# Side-chain changes in a minibinder against a PqqD family chaperone

The target is a lasso peptide biosynthesis PqqD family chaperone from Amycolatopsis, or possibly one domain of it.

Target sequence: MSFVFRKHVSLAETEFGAVLLDQRSGRYWEMNPTAALIVRALEAGETPERTAEIVAGKFAVDRDRSLADVSNIIGKIAAAGLLS

Starting minibinder, 81 residues: MSEKLRKYLIIYAAMRYLKRSGKKGPYLDEKYLKQILKEEFGFSEEELKELEKKFDEIEKNSKSFEEYMKKVNKLLDEIKK

The predicted pose of the binder on its target:
């Protein structure tokens, strides 16, 4: 799987997590720290499974719950049309 | 310019436009972004004020958010930080 943002999509880390911006529409999404970590790991090339392991270790959440969160984030970002 | 700095400047410019145009929603804390730009990327207060003036001028001469962001991106290509 390739997790690559479209050219007009920007991700910036914040004190609260991250912000994802579509420069064409002006739509933006605020992400909490868990969501931000997921997106950063996927953008760096990690698999959803490995990302879930990273999240589970960082936030003391079980792997199955973390994998569900990863899958949900991927689905939402894809449904928003932000991936190339 | 580094990709990290460019992303911060893009978000900063976008949030200024969106906030001033009356769009509702949570916005990044401007003081936090300015602090990052100064401490991590070496902007002086004067450099930030000059950049903000350029963003505002571009906004006045732009008819849409997309046009504004295209011109902001062009401006950022010229910055040598």
């Amino acid at each position: 799987m390739s997790f690559v943002f479209r050219k007009h999509v920007s991700l910036a880390e914040t004190e609260f997590g991250a912000v994802l911006l579509d420069q064409r529409s002006g739509r933006y999404w605020e992400m909490n720290p868990t969501a931000a970590l997921i997106v950063r790991a996927l953008e760096a090339g990690e698999t959803p499974e490995r990302t879930a392991e990273i999240v589970a270790g960082k936030f003391a959440v079980d792997r199955d719950r973390s994998l569900a969160d990863v899958s949900n984030i991927i689905g939402k970002i894809a449904a928003a049309g932000l991936l190339s | 310019m580094s990709e990290k700095l460019r992303k911060y400047l893009i978000i900063y410019a976008a949030m200024r436009y969106l906030k001033r145009s009356g769009k509702k929603g949570p916005y990044l804390d401007e003081k936090y972004l300015k602090q990052i730009l100064k401490e991590e990327f070496g902007f002086s207060e004067e450099e930030l004020k000059e950049l903000e003036k350029k963003f505002d001028e571009i906004e006045k001469n732009s008819k849409s958010f997309e046009e504004y962001m295209k011109k902001v991106n062009k401006l950022l290509d010229e910055i040598k930080k």

The site consists mainly of target strands and their connecting loops. Binder helix 1 lies against target Ala12, Leu21 and Tyr28, and the following loop forms backbone hydrogen bonds to that tyrosine. Helix 2 meets target Thr14 and Glu15, while helix 4 covers the target loop around Gln23.

Every structure here, and every gain, loss or tie, is a computational estimate rather than a measurement. Each mutant is made from and compared with the current lead, initially the starting design. Residues belong to the binder unless marked as the target's.

## Tyr32Glu

Tyr32Glu is expected to be a weaker binder. In helix 2, the tyrosine rests against target Thr14 and Glu15 and hydrogen-bonds to the latter's backbone. The mutant cannot be placed reliably, but losing the ring and putting one acid near another are plausible costs.

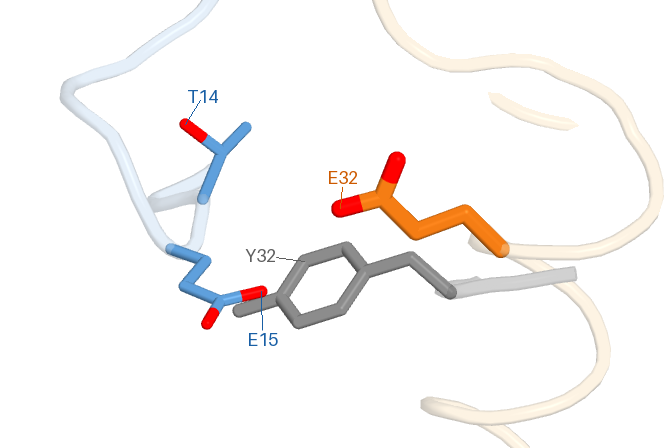
Tyr32Glu near target Thr14 and Glu15, with the old side chain gray, the new one orange and target residues blue. Each close-up shows one of several predicted models, with close polar atoms joined by dashes; the text goes by what most predictions agree on, which may be fewer bonds.

## Glu66His

A weaker binder is expected from Glu66His. The helix 4 glutamate lies against target Arg24. With histidine, the binding arrangement is too uncertain for contacts to explain the result.

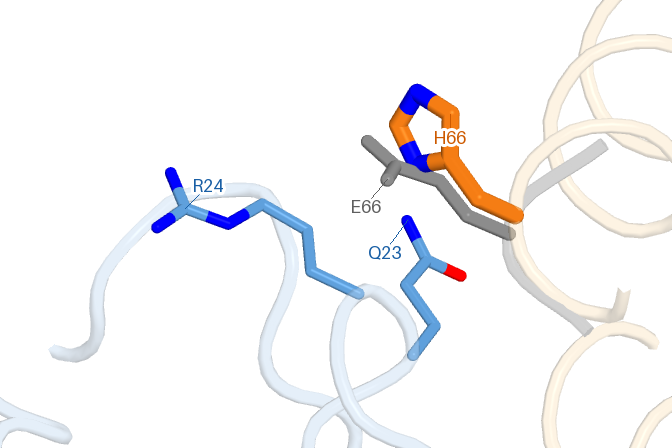
Glu66His near target Gln23 and Arg24.

## Gly25Met

Gly25Met is expected to be a stronger binder and becomes the current lead. The loop glycine only grazes target Tyr28, whereas methionine lies against it, probably covering exposed aromatic surface. Nearby, Tyr27 gains contact with target Phe16, while Pro26 loses its packing against target Tyr28 and Glu30.

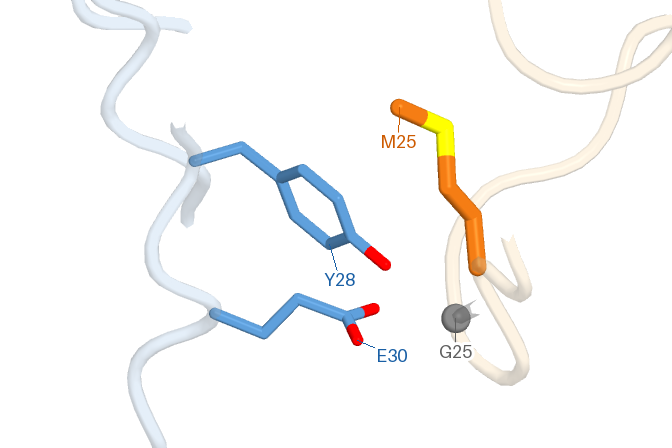
Gly25Met near target Tyr28 and Glu30, with the old binder overlaid on the new pose.

## Glu66Phe with Met25

This mutant is expected to be a weaker binder. In the current lead, Glu66 only brushes target Gln23 and Arg24, and phenylalanine merely brushes the arginine. Such slight contacts leave the decline unexplained.

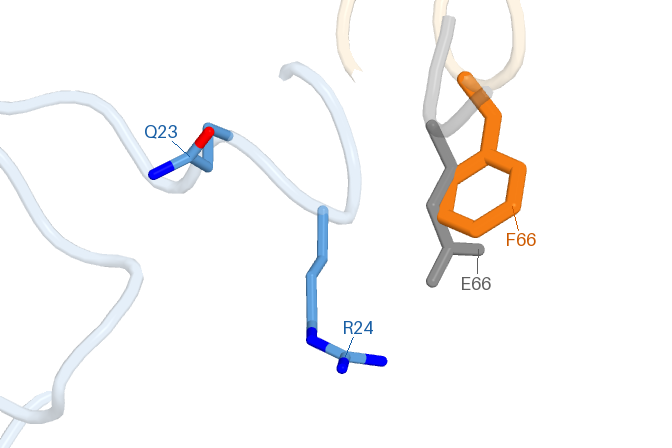
Glu66Phe near target Gln23 and Arg24.

## Lys24Pro + Tyr32Arg + Glu66Met

Together, these changes are expected to give a weaker binder. Pro24, which has no amide hydrogen, loses the loop's backbone hydrogen bond to target Tyr28. Arg32 trades tyrosine's packing for a salt bridge with target Glu15, and Met66 settles against target Arg24. Tyr27 also leaves target Phe16. No single change can be blamed.

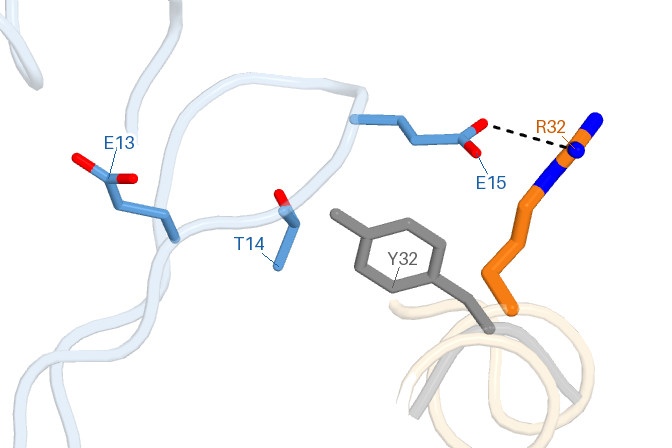
Tyr32Arg near target Glu13, Thr14 and Glu15.

## Lys7Asp

Lys7Asp is expected to be a much stronger binder, and it takes over as the current lead. The helix 1 lysine forms a salt bridge with target Glu43. Aspartate gives that up, hydrogen-bonding to target Ser10 and nestling against target Ser10 and Leu11. Ile10 now reaches that serine too. A short hydrogen-bond acceptor seems to suit this strand better than a long, flexible cation.

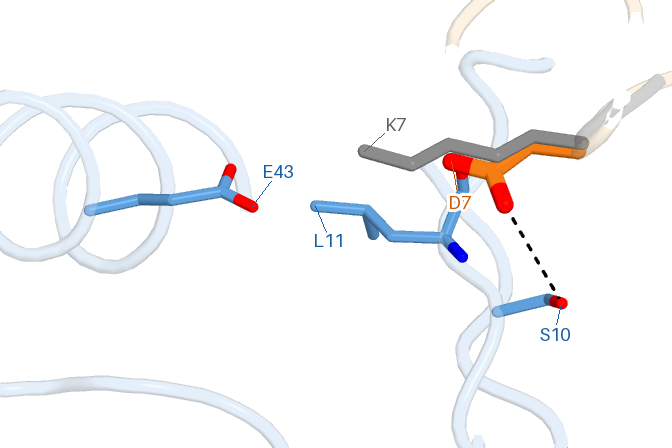
Lys7Asp near target Ser10, Leu11 and Glu43.

## Asp7Lys + Met25Gly + Glu66Lys

A much weaker binder is expected here, and no dependable pose emerges. The mutant undoes both earlier gains, removing the side chains that meet target Ser10 and Tyr28. It also puts a positive charge at the position facing target Arg24. The reversals probably matter, but the three effects cannot be separated.

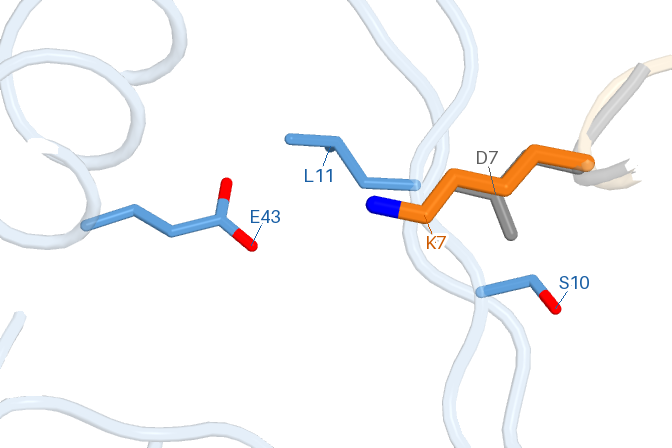
Asp7Lys near target Ser10, Leu11 and Glu43.

## Ile11Val + Leu18Val + Phe65Trp

The combination is expected to be a weaker binder. In helix 1, Val11 keeps target Ala12 but loses target Ser10 and Leu21, and Val18 no longer reaches target Gly26. In helix 4, Trp65 retains phenylalanine's contacts, adding target Leu21 and a hydrogen bond to the backbone of target Gln23. Shortening two helix 1 side chains may outweigh those additions, although other contacts shift as well.

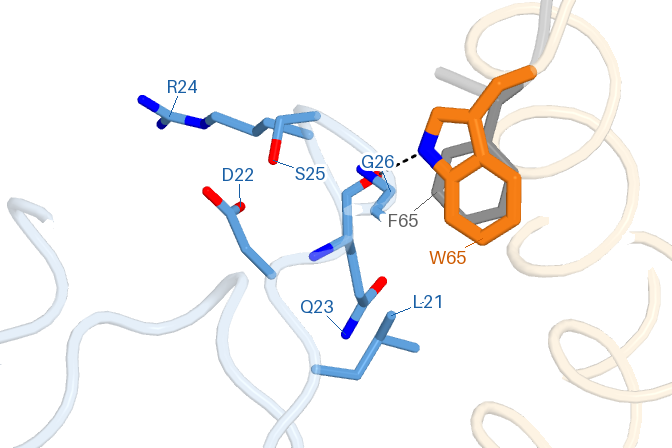
Phe65Trp beside target Leu21 through Gly26.

## Glu3Lys + Met25Phe + Pro26Lys

This mutant is expected to be a stronger binder, so all three changes enter the current lead. Lys3 in helix 1 grazes target Glu43, where glutamate had no stable contact. Phe25 spans target Tyr28 and Glu30, while methionine covered only the tyrosine. Lys26 makes a backbone hydrogen bond to target Glu30, which proline only skimmed.

Leu18 and Lys23 also gain target Tyr28, and Ile11 gains target Val19. The loop appears better seated, though the credit belongs to the group.

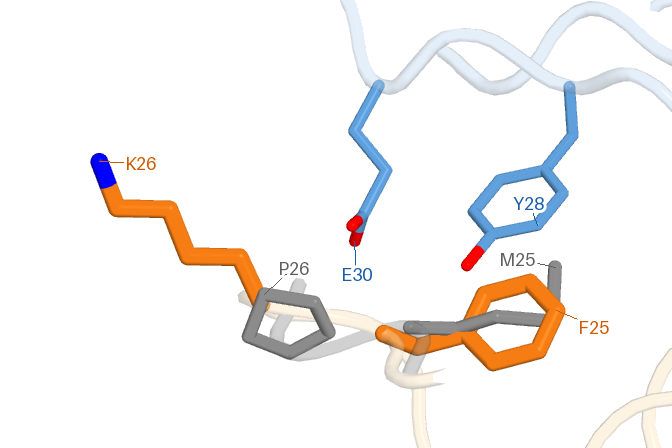
Met25Phe + Pro26Lys near target Tyr28 and Glu30.

## Glu66Phe with Phe25

In this background, Glu66Phe is expected to bind about as well as the current lead, which stays. Both side chains lie against target Arg24, while Ile11 loses target Val19. The earlier penalty does not recur, suggesting that it depends on the surrounding design.

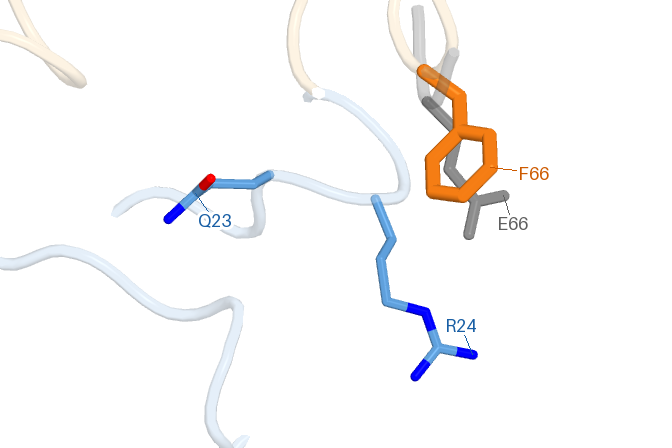
Glu66Phe near target Gln23 and Arg24.

## Leu18Tyr + Phe25Met + Tyr27Gly

These changes are expected to yield a weaker binder. Tyr18 keeps target Tyr28 and hydrogen-bonds to the backbone of target Gly26, but Met25 loses target Glu30. Gly27 gives up packing on target Phe16 and Glu30, and both it and Leu28 lose their backbone hydrogen bonds to that glutamate. Removing two rings may loosen the loop, leaving Tyr18's own effect unknown.

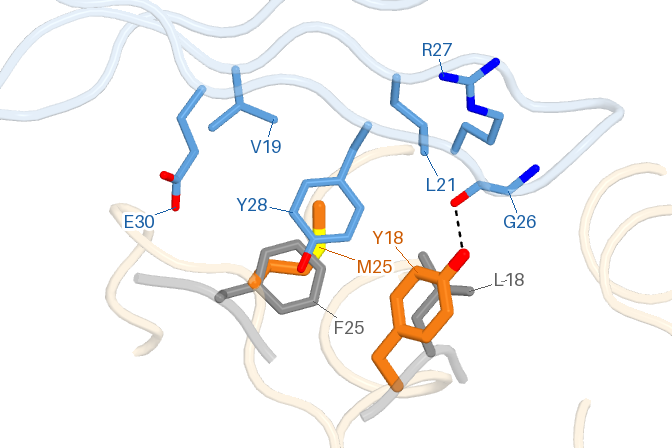
Leu18Tyr + Phe25Met near target Gly26, Tyr28 and Glu30.

## Tyr27Phe

Expected binding is essentially unchanged with Tyr27Phe, and the change is not kept. Phenylalanine preserves contact with target Phe16 and the backbone hydrogen bond to target Glu30, though it no longer packs against that glutamate. The hydroxyl appears dispensable.

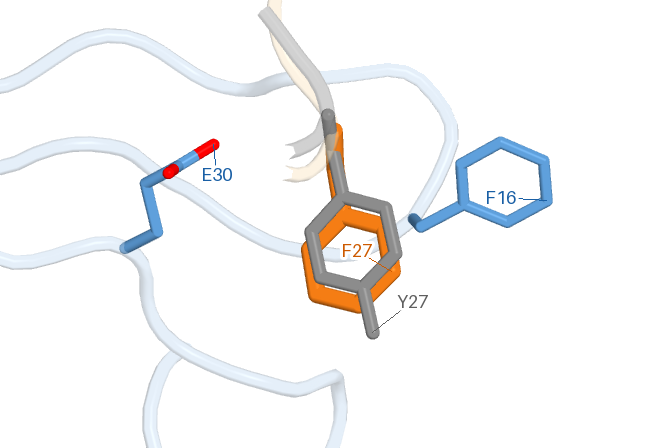
Tyr27Phe near target Phe16 and Glu30.

## Glu66Tyr

Glu66Tyr is expected to be a comparable binder, so glutamate stays. Tyrosine lies against target Arg24 just as glutamate does, suggesting that this design does not need a negative charge there.

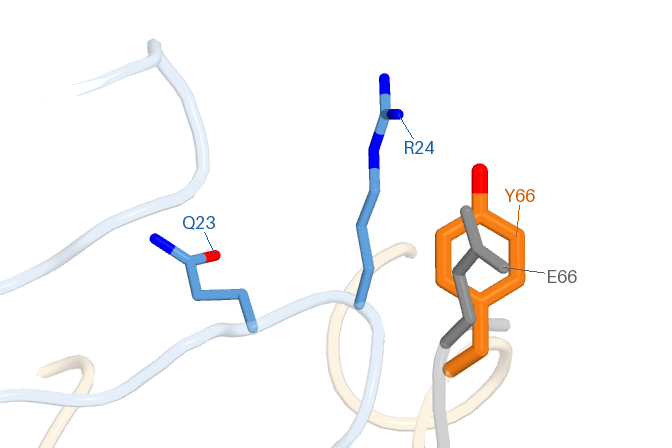
Glu66Tyr near target Gln23 and Arg24.

## Lys23Phe

Lys23Phe is expected to be a much weaker binder. Either loop side chain touches target Tyr28, but with phenylalanine Leu18 loses that tyrosine and Phe25 loses target Glu30. A rigid ring may disturb neighbors that flexible lysine accommodates.

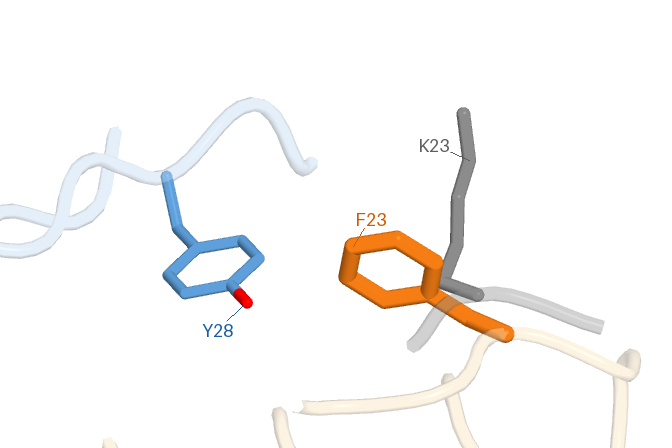
Lys23Phe near target Tyr28.

## Ile10Lys

The expectation for Ile10Lys is a much weaker binder. Isoleucine in helix 1 spans target Ser10 and Gln23, while lysine retains only the glutamine. Replacing compact nonpolar packing with a charge that has no partner probably contributes.

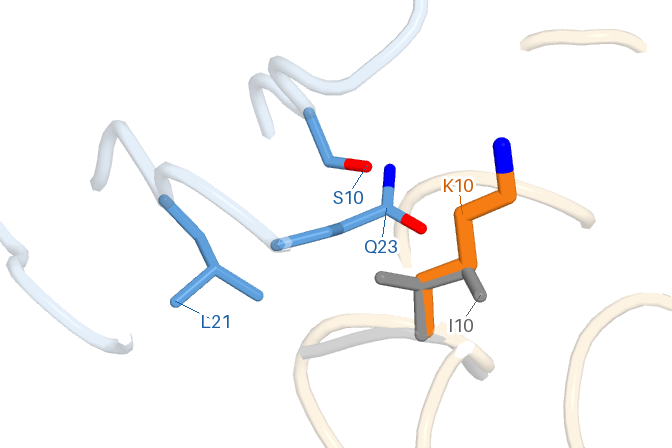
Ile10Lys near target Ser10, Leu21 and Gln23.

## Phe25Gly

Phe25Gly is expected to be a weaker binder. Glycine makes a backbone hydrogen bond to target Tyr28 but surrenders the ring's packing against target Tyr28 and Glu30. Lys23, Lys26 and Ile11 lose contacts too, suggesting that the ring helps seat its surroundings.

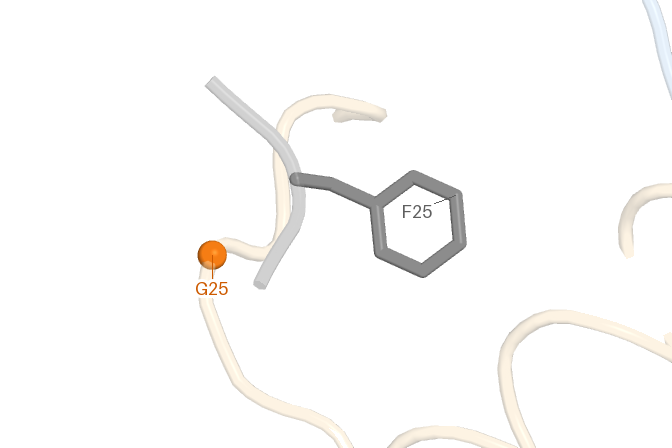
Phe25Gly, with the old binder overlaid on the new pose and no target residue close enough to draw.

## Ile11Tyr

With Ile11Tyr, a much weaker binder is expected. Isoleucine fits among target Ser10, Leu11, Ala12, Val19 and Leu21, whereas tyrosine keeps only the alanine and valine. Asp7 also loses its hydrogen bond and packing with target Ser10. The ring is probably too bulky for this largely nonpolar patch.

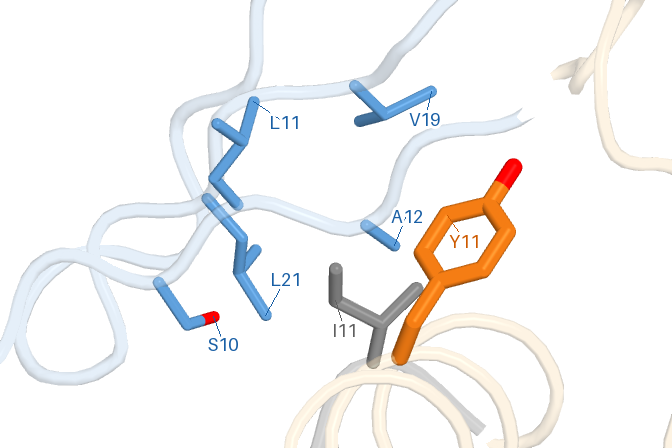
Ile11Tyr among target Ser10, Leu11, Ala12, Val19 and Leu21.

## Leu18Val

Leu18Val alone is expected to be a weaker binder. Leucine reaches target Gly26 and Tyr28, but valine holds no lasting contact, and Lys23, Tyr27 and Phe65 each lose a partner. Valine seems too short, and it is also less favorable in a helix.

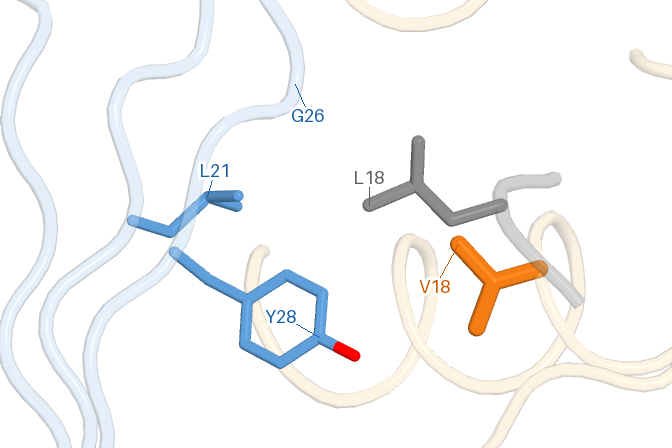
Leu18Val near target Leu21, Gly26 and Tyr28.

## Phe25Leu

A weaker binder is expected from Phe25Leu. Like methionine, leucine covers target Tyr28 without extending to target Glu30, and Ile11 loses target Val19. A broad ring apparently offers more here than hydrophobicity alone.

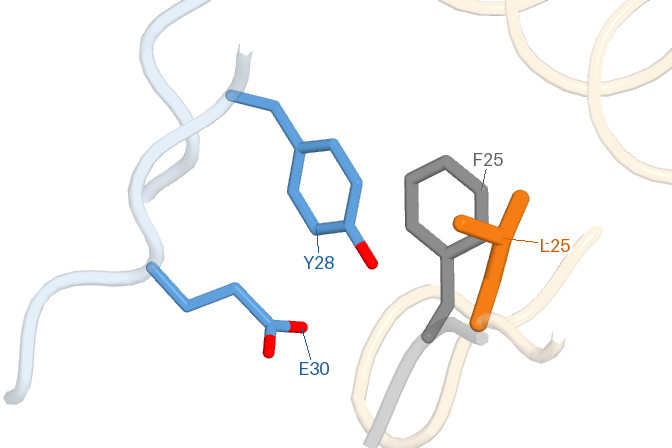
Phe25Leu near target Tyr28 and Glu30.

## The resulting design

The best design carries Glu3Lys + Lys7Asp + Gly25Phe + Pro26Lys. It has a confidently modelled interface and is expected to be a much stronger binder than the starting design.

Final sequence: MSKKLRDYLIIYAAMRYLKRSGKKFKYLDEKYLKQILKEEFGFSEEELKELEKKFDEIEKNSKSFEEYMKKVNKLLDEIKK

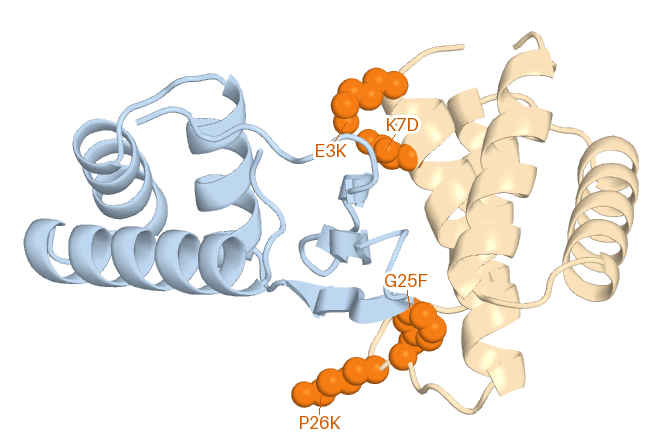
The whole final complex, with the target pale blue, the binder pale orange and side chains that differ from the start as orange spheres.

## What this target wants from a binder

In helix 1, the predictions favor a short hydrogen-bond acceptor, Asp7, at target Ser10 over a salt bridge to target Glu43. They also favor closely fitted aliphatic side chains: Ile10 beside that serine, Ile11 on the patch around target Ala12, Val19 and Leu21, and Leu18 reaching target Gly26 and Tyr28.

In the loop, they favor flexible Lys23 and aromatic Phe25 against target Tyr28, with backbone hydrogen bonds to target Tyr28 and Glu30. Either tyrosine or phenylalanine serves at position 27, against target Phe16. Lys3 and Lys26 are supported only as part of a group.

Tyr32 is worth keeping against target Thr14 and Glu15. Phe65, Met69 and Asn73 cover target Gln23 in the model, but none is tested alone. Position 66 tolerates aromatic rings in the final design, though no replacement tried improves on glutamate.

The predictions argue most strongly against lysine at positions 7 and 10, tyrosine at 11 and phenylalanine at 23. They also disfavor shrinking Leu18 or Phe25 and placing an acid at position 32.